# Changes to a minibinder against a Tepidiforma dual specificity phosphatase-like protein

The binder covered a loop-rich surface of the target, a dual specificity protein phosphatase-like protein from Tepidiforma, where exposed hydrophobic side chains lay among arginines. Nothing here was made or assayed: all structures and binding effects were computed.

Target: MLEDSSLEHLPPVLRPRASLVLPGGAIPYIHTSIWMGGAHTLQGETIHPAAISASWLVDCAGEMPGTYRAAAAAHLSCVFADLEARFLPSRHILPVVDRLTEAVIDPGAAPPAVYIMCSHGMNRSGLVTGLLLRRLGFAADEAIARIRAARRGALSNDSFVDLIRRA

Starting binder, 88 residues: VLEFEDVDLEELKEYLVSMIRNPDSDSEEARYFLRAYIHIVFFYYEDDEDELRETIREIIEVLQEYEGFEELFEELAEDHPRFPLFLR

Computed backbone of the complex, before any changes:
Amino acid sequence: MLEDSSLEHLPPVLRPRASLVLPGGAIPYIHTSIWMGGAHTLQGETIHPAAISASWLVDCAGEMPGTYRAAAAAHLSCVFADLEARFLPSRHILPVVDRLTEAVIDPGAAPPAVYIMCSHGMNRSGLVTGLLLRRLGFAADEAIARIRAARRGALSNDSFVDLIRRA
Amino acid sequence: VLEFEDVDLEELKEYLVSMIRNPDSDSEEARYFLRAYIHIVFFYYEDDEDELRETIREIIEVLQEYEGFEELFEELAEDHPRFPLFLR
């Protein structure tokens, strides 16, 4: 358990927070809960390090504390800038989305949770979350609506919204 | 399922240079994008040391002009141990 040693060194405002976008069991045969959040945000629930230890962590900003990165069952680096879509490293992002999809649909090895994280938990994590939801069969408008309902202000980058719609 | 055009690293670099050299730009936002750019460069050129070195050297002057560079340097060196080697 990482609770005492890892939490005592982090001020509360710096602890990562996440919001639940898709509860496990919401769609048939998908038992993984999909969370979205940020390393530097006041929205959402503080992620306890123990919750990370069985979960996959997708790090879209490179800002997750080392204790979270080390504790996660899997850590996928997916660092990119919150700019227009023409600046996106598709060769970096798309394989991560594919790997997330494969993990979530694996009936014997799916993690209980995936945490898709960036800095503020709004655009970069929103893009990756949206693309994952599309791969899981959600229509574009439903994927976008779920993300925006889970995190106020999410998906304010119109280029990222357009990519989710075209998925 | 989804395919979208990959980033043009030269175009991204030009955008970042203009941001750093614009006195009205947000310094924290610049740090953020510089960090992302370096991560992408290391990812794309991990197996091509000549291209990696050339690419880093092309932006190194701009990196050193960024006021937050010392703090950013420590973060980048932790994530990419080879990064400090290109500053010499």

The binder's N-terminal loop ran along target residues Phe87 to Arg91. Its first helix lay against the target's Leu83 and Phe87, and its second spanned the surface from Gly62 to His92. Each mutant was built from, and compared with, the best design so far.

## Glu11→Tyr

Glu11, in the binder's first helix, formed a salt bridge with target Arg86 and rested against Phe87. Tyrosine was predicted to destabilize the complex greatly and was rejected. No reliable binding pose emerged, possibly because a bulky neutral ring could not replace the charge pairing.

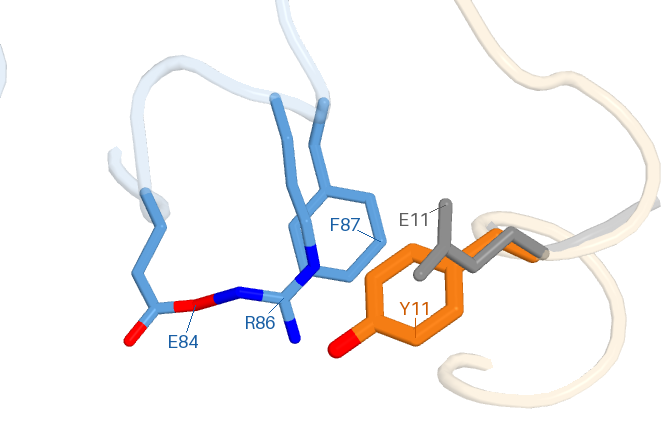
Glu11→Tyr overlaid on the earlier pose near Glu84, Arg86 and Phe87, with the old side chain gray, the new one orange and target residues blue. In every panel, a dashed line is a polar contact in that particular model; the text goes by what most predictions agree on, which may be fewer bonds.

## Leu2→Ala + Glu11→Gln + Tyr44→Phe

Binder Leu2 touched target Leu94, Glu11 paired with Arg86, and Tyr44, in the second helix, lay against Pro89 and Arg91. This mutant was predicted to bind far worse and was dropped. Its placement was uncertain, and the losses of hydrophobic bulk, a charge and a hydroxyl could not be separated.

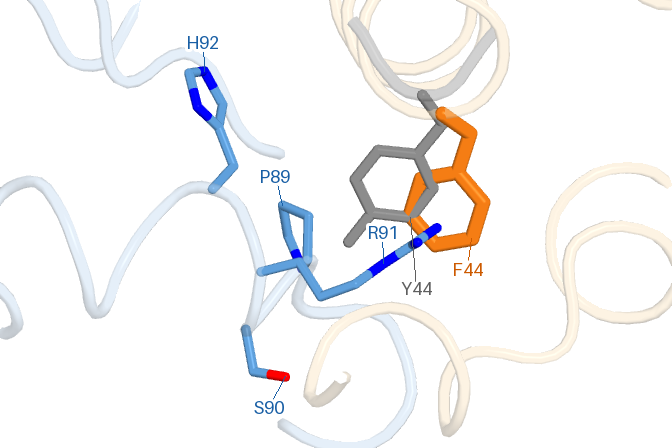
Tyr44→Phe overlaid on the earlier pose beside target Pro89, Arg91 and His92.

## Arg35→Lys

From the binder's second helix, Arg35 hydrogen-bonded to the backbone of target Gly62. Lysine was expected to enhance affinity greatly, and this mutant became the best design so far. Lys35 kept the bond, settled against Gly62 and added a salt bridge with Glu63, suggesting that its slimmer tip suited this loop. The gain came even though binder Tyr32 left target Arg124 and binder Glu75 neared the like-charged Glu63.

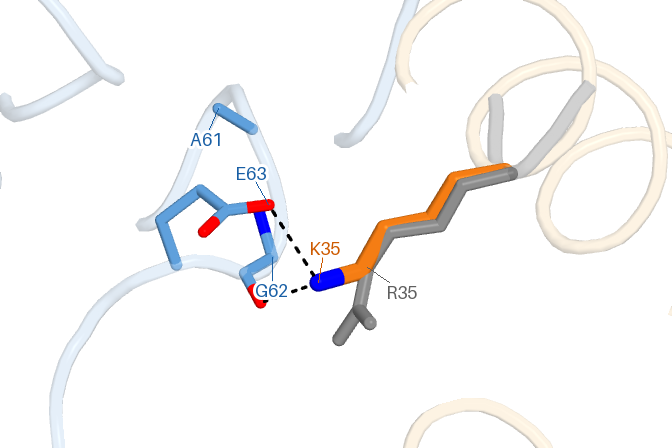
Arg35→Lys beside target Ala61, Gly62 and Glu63.

## Asp8→Asn

Asp8, in the binder's N-terminal loop, only grazed target Arg86. Predicted binding was essentially unchanged, and aspartate stayed. Asparagine was equally peripheral, so the charge probably mattered little, although binder Glu11 lost contact with target Phe87.

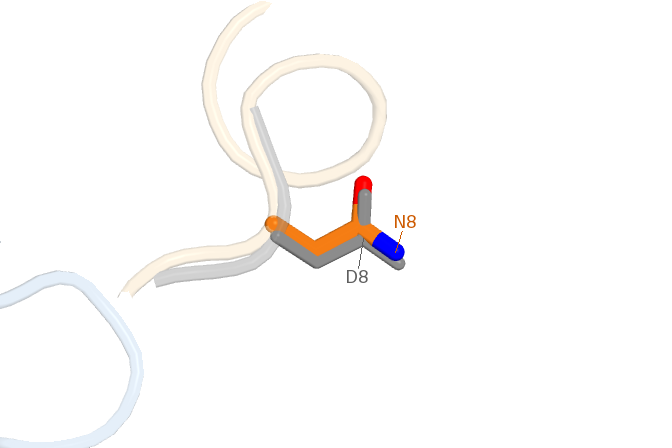
Asp8→Asn, with no target residue near enough to be drawn.

## Tyr32→Ile

Tyr32, in the binder's second helix, now rested against target Glu63. The change was computed to be unfavorable and was not kept. Isoleucine only brushed target Arg124, and may have suited these polar surroundings poorly. Elsewhere, binder Glu3 gained contacts with target Leu94 and Arg135, while binder Leu2 left Ala167.

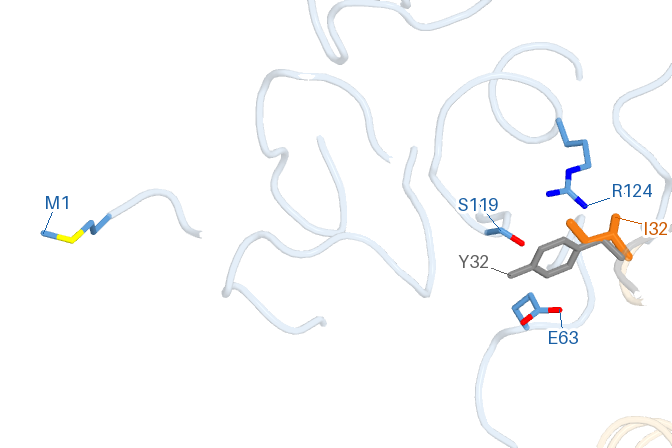
Tyr32→Ile near target Glu63, Ser119 and Arg124.

## Phe43→Arg

Phe43, in the binder's second helix, lay against target Arg91 and His92. Arginine was expected to reduce affinity sharply and was rejected. No dependable pose was found; plausibly, the change removed aromatic packing while placing a positive charge beside Arg91.

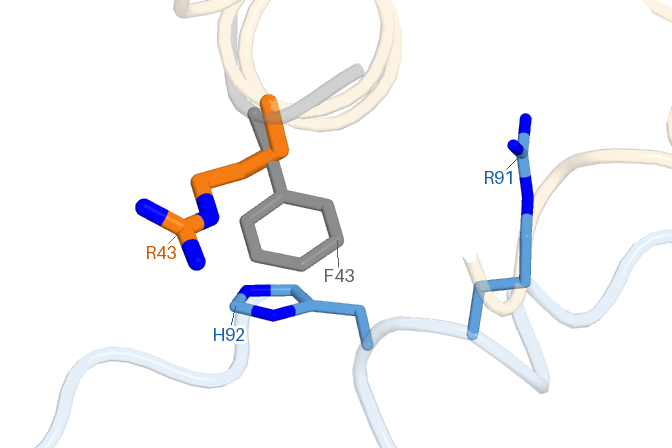
Phe43→Arg overlaid on the earlier pose beside target Arg91 and His92.

## Leu2→Val + Asp6→Glu + Arg31→Leu

Binder Leu2 touched target Arg166 and Ala167, and Arg31, in the second helix, grazed Glu63. Binder Asp6 hydrogen-bonded to target Ser90 and the Arg91 backbone, and formed a salt bridge with Arg91. Together the changes were computed to be highly unfavorable, and none was retained. Glu6 preserved the main polar contacts, Val2 reached only Arg166, and Leu31 made no lasting contact. Binder Lys35 lost its packing against Gly62 and its bridge to Glu63, which may have contributed.

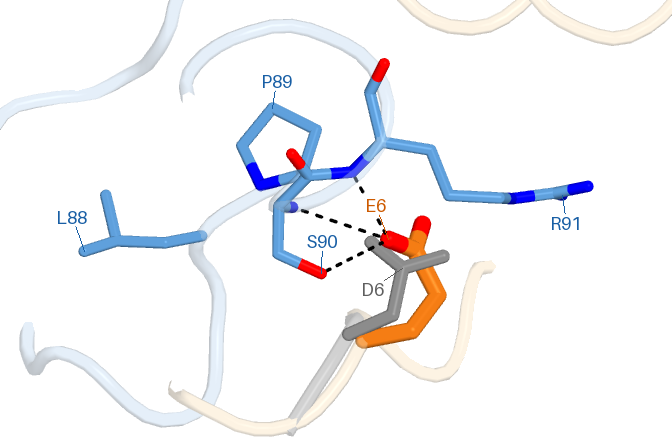
Asp6→Glu beside target Pro89, Ser90 and Arg91.

## Arg31→Leu

Here binder Arg31, with its marginal contact to target Glu63, was changed alone. The mutant was predicted to bind worse and was discarded, though the penalty was smaller than for the triple change. Leu31 stayed clear of the target, and binder Lys35 again lost its Gly62 packing and Glu63 bridge, while binder Tyr32 gained a hydrogen bond to Glu63. Arg31 may therefore have helped indirectly, by keeping the helix near this acidic loop.

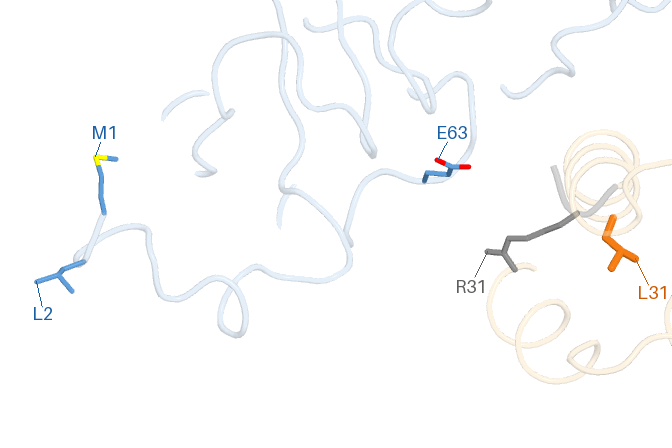
Arg31→Leu near target Met1, Leu2 and Glu63.

## Leu2→Asn + Val7→Ile + Glu11→Thr

Binder Val7 nestled against target Phe87, Leu88 and Pro89, with a backbone hydrogen bond to Leu88. Binder Leu2 touched the target's C-terminus, and Glu11 paired with Arg86. The combination was predicted to destabilize the complex severely and was abandoned. With no trustworthy pose, the cause remained open, though this mutant, like the earlier Glu11 mutants, lacked the charge facing Arg86.

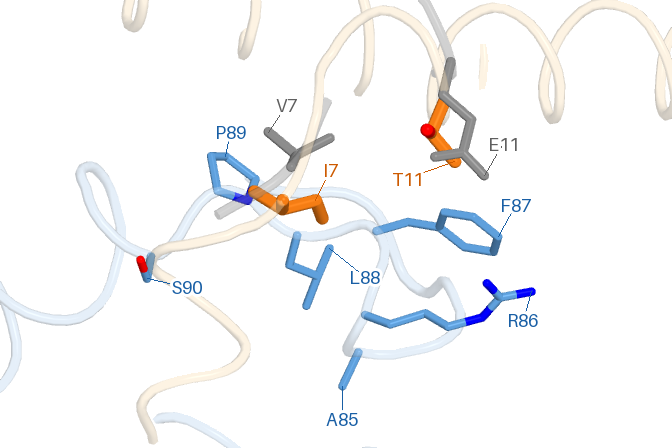
Val7→Ile and Glu11→Thr near target Arg86, Phe87, Leu88 and Pro89.

## Val7→Thr

Binder Val7, in its niche against target Phe87, Leu88 and Pro89, was exchanged for a residue of similar shape. A large reduction in affinity was expected, so valine stayed. The mutant could not be placed reliably. Threonine swaps a methyl for a hydroxyl, which was probably costly to bury among nonpolar groups.

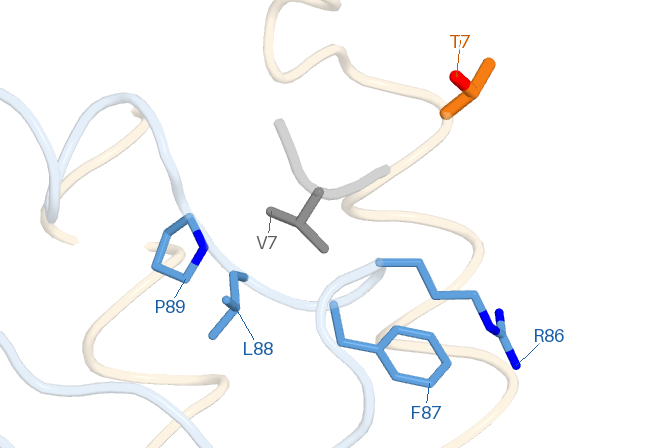
Val7→Thr overlaid on the earlier pose beside target Phe87, Leu88 and Pro89.

## Asp6→Leu

Binder Asp6 held the N-terminal loop to target Ser90 and Arg91 through hydrogen bonds and a salt bridge. With leucine the binder was predicted to bind far worse, and the change was rejected. No convincing pose remained, presumably because a hydrocarbon side chain could neither accept hydrogen bonds nor pair with arginine.

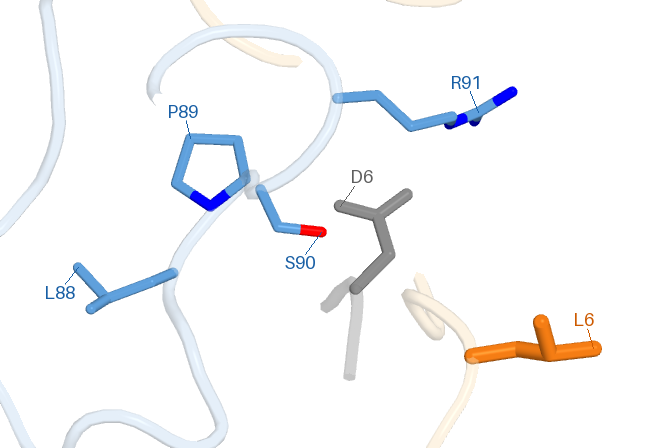
Asp6→Leu overlaid on the earlier pose beside target Ser90 and Arg91.

## Val1→Tyr + Phe4→Leu + Leu12→Ala

Binder Val1 skimmed target Arg135, Phe4 sat among Leu88, Ser90, Leu94 and Leu163, and Leu12 touched Phe87. The set was computed to be strongly unfavorable and was dropped. Its pose was unresolved. Shrinking two hydrophobic contact residues was a plausible cause, but no change was isolated.

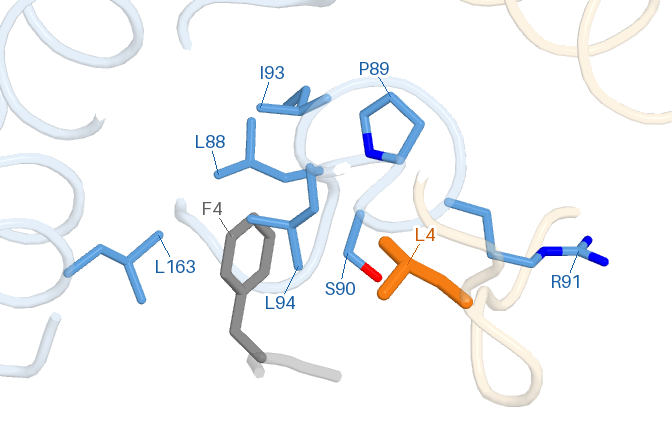
Phe4→Leu overlaid on the earlier pose among target Leu88, Ser90, Leu94 and Leu163.

## Phe33→Ile

Phe33, in the binder's second helix, touched target Ala81 and Leu83. Isoleucine was predicted to stabilize the complex, making this the best design so far. Ile33 kept only the Leu83 contact, so the contacts did not explain the gain; a smaller side chain may simply have fitted more easily.

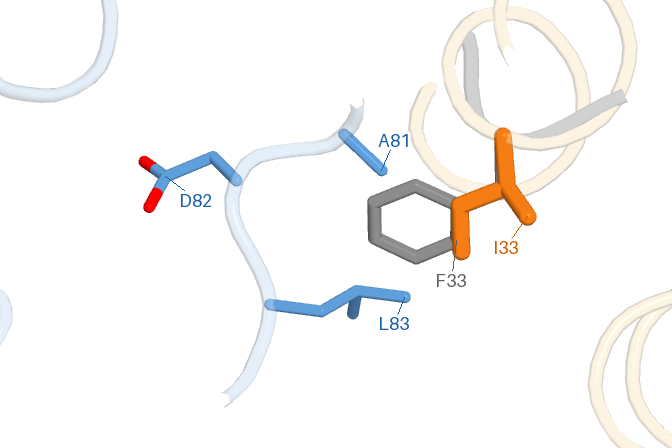
Phe33→Ile beside target Ala81, Asp82 and Leu83.

## Leu12→Tyr + Tyr15→Phe + Tyr32→Ser

In the binder's first helix, Leu12 touched target Phe87, and Tyr15 touched Leu83 and Phe87. Binder Tyr32 now hydrogen-bonded to target Ser119. The mutant was predicted to bind better, and all three changes were carried forward. Tyr12 and Phe15 kept the same partners, while Ser32 only grazed Arg124. Binder Glu3 gained packing with target Leu94 and a salt bridge to Arg135, but binder Arg31 and Lys35 lost their bridges to Glu63. Better aromatic packing around Phe87 was one possible explanation, though no single change could be credited.

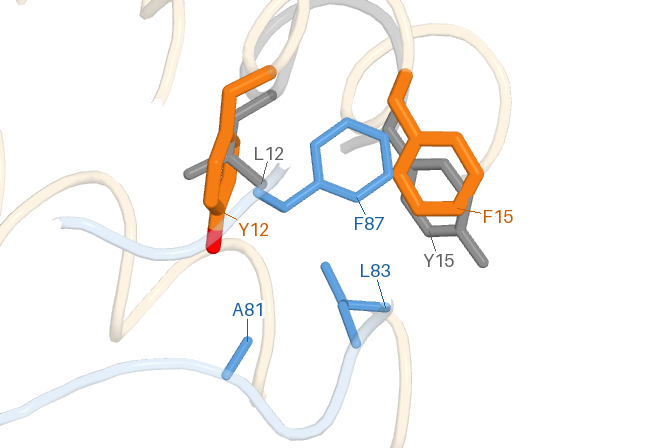
Leu12→Tyr and Tyr15→Phe near target Ala81, Leu83 and Phe87.

## Glu5→Asp

Glu5, in the binder's N-terminal loop, made only glancing contact with target Leu88 and Ser90. The change was computed to be neutral and was not adopted. Aspartate behaved alike, suggesting that side-chain length mattered little here.

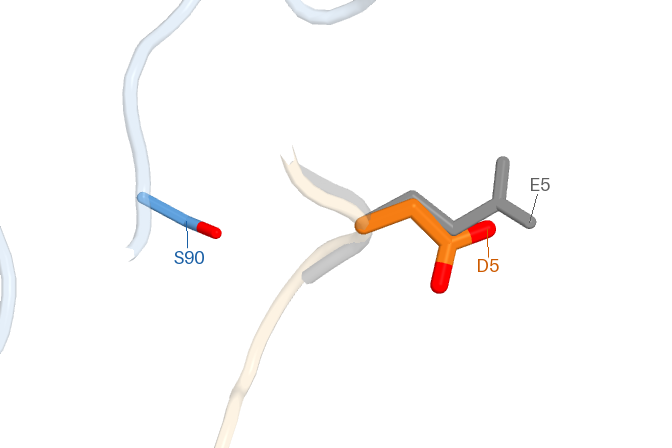
Glu5→Asp near target Ser90.

## Asp79→Gln

Asp79, in the binder's fourth helix, formed a salt bridge with target Arg69. Expected affinity stayed about level, and aspartate was kept. Gln79 lay against Arg69 and hydrogen-bonded to the Gly62 backbone. Binder Lys35 traded Gly62 for a bridge to Glu63, and binder Ser32 bonded to Arg124, so gains and losses may have cancelled.

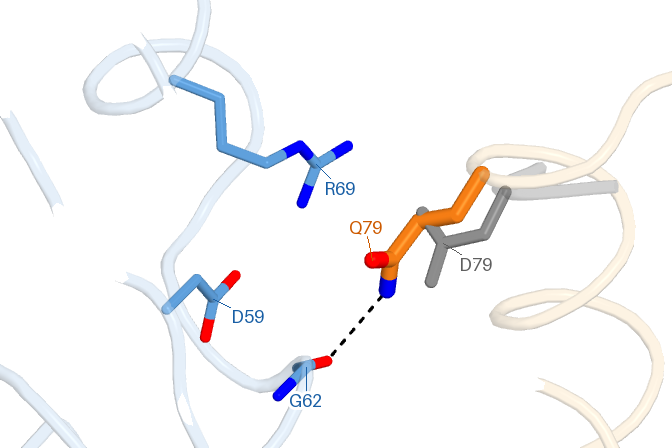
Asp79→Gln near target Asp59, Gly62 and Arg69.

## Lys35→Ser

Binder Lys35 rested against target Gly62 and hydrogen-bonded to the backbones of Ala61 and Gly62. Serine was predicted to destabilize the complex, so lysine remained. Ser35 had no lasting contact, and binder Asp6 lost a hydrogen bond to target Ser90. Serine was probably too short for a loop that both lysine and arginine had reached.

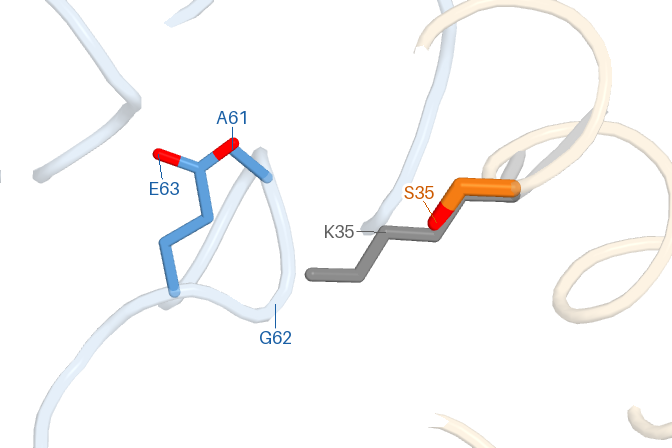
Lys35→Ser near target Ala61, Gly62 and Glu63.

## The final design

The best design overall carried Leu12→Tyr + Tyr15→Phe + Tyr32→Ser + Phe33→Ile + Arg35→Lys. It had a confidently modelled interface and was predicted to bind far better than the starting binder.

Final binder: VLEFEDVDLEEYKEFLVSMIRNPDSDSEEARSILKAYIHIVFFYYEDDEDELRETIREIIEVLQEYEGFEELFEELAEDHPRFPLFLR

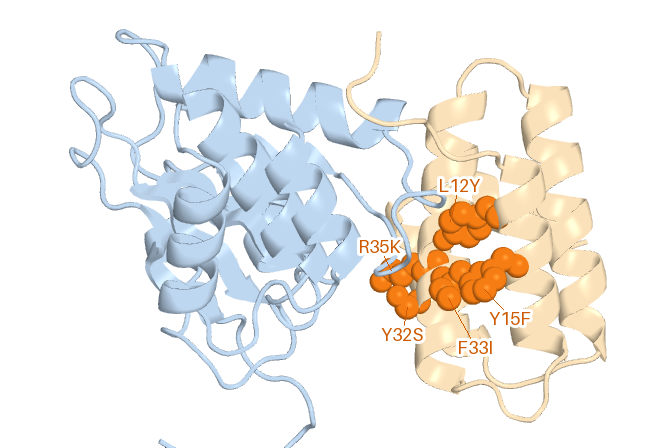
The final complex, with the target pale blue, the binder pale orange and side chains that differ from the start as orange spheres.

## What the predictions favor

Along the target's Arg86 to His92 stretch, the predictions favored acidic binder residues facing the arginines (Glu11 for Arg86, Asp6 for Ser90 and Arg91), nonpolar Val7 against Phe87 to Pro89, and aromatic Phe43 against Arg91 and His92. Binder Phe4 occupied the target's leucine patch, and Tyr12 and Phe15 covered Phe87, though these were never changed singly.

Elsewhere on the binder, isoleucine was preferred to phenylalanine at position 33, beside target Leu83. Lysine was the best residue tried at 35, where it reached the target's Ala61 and Gly62 backbone. Positions 5, 8 and 79 tolerated conservative polar changes.

The predictions argued against uncharged replacements for binder Asp6 or Glu11, a hydroxyl at 7, a positive charge at 43, a short side chain at 35, and aliphatic residues at 31 or 32, near the target's Glu63.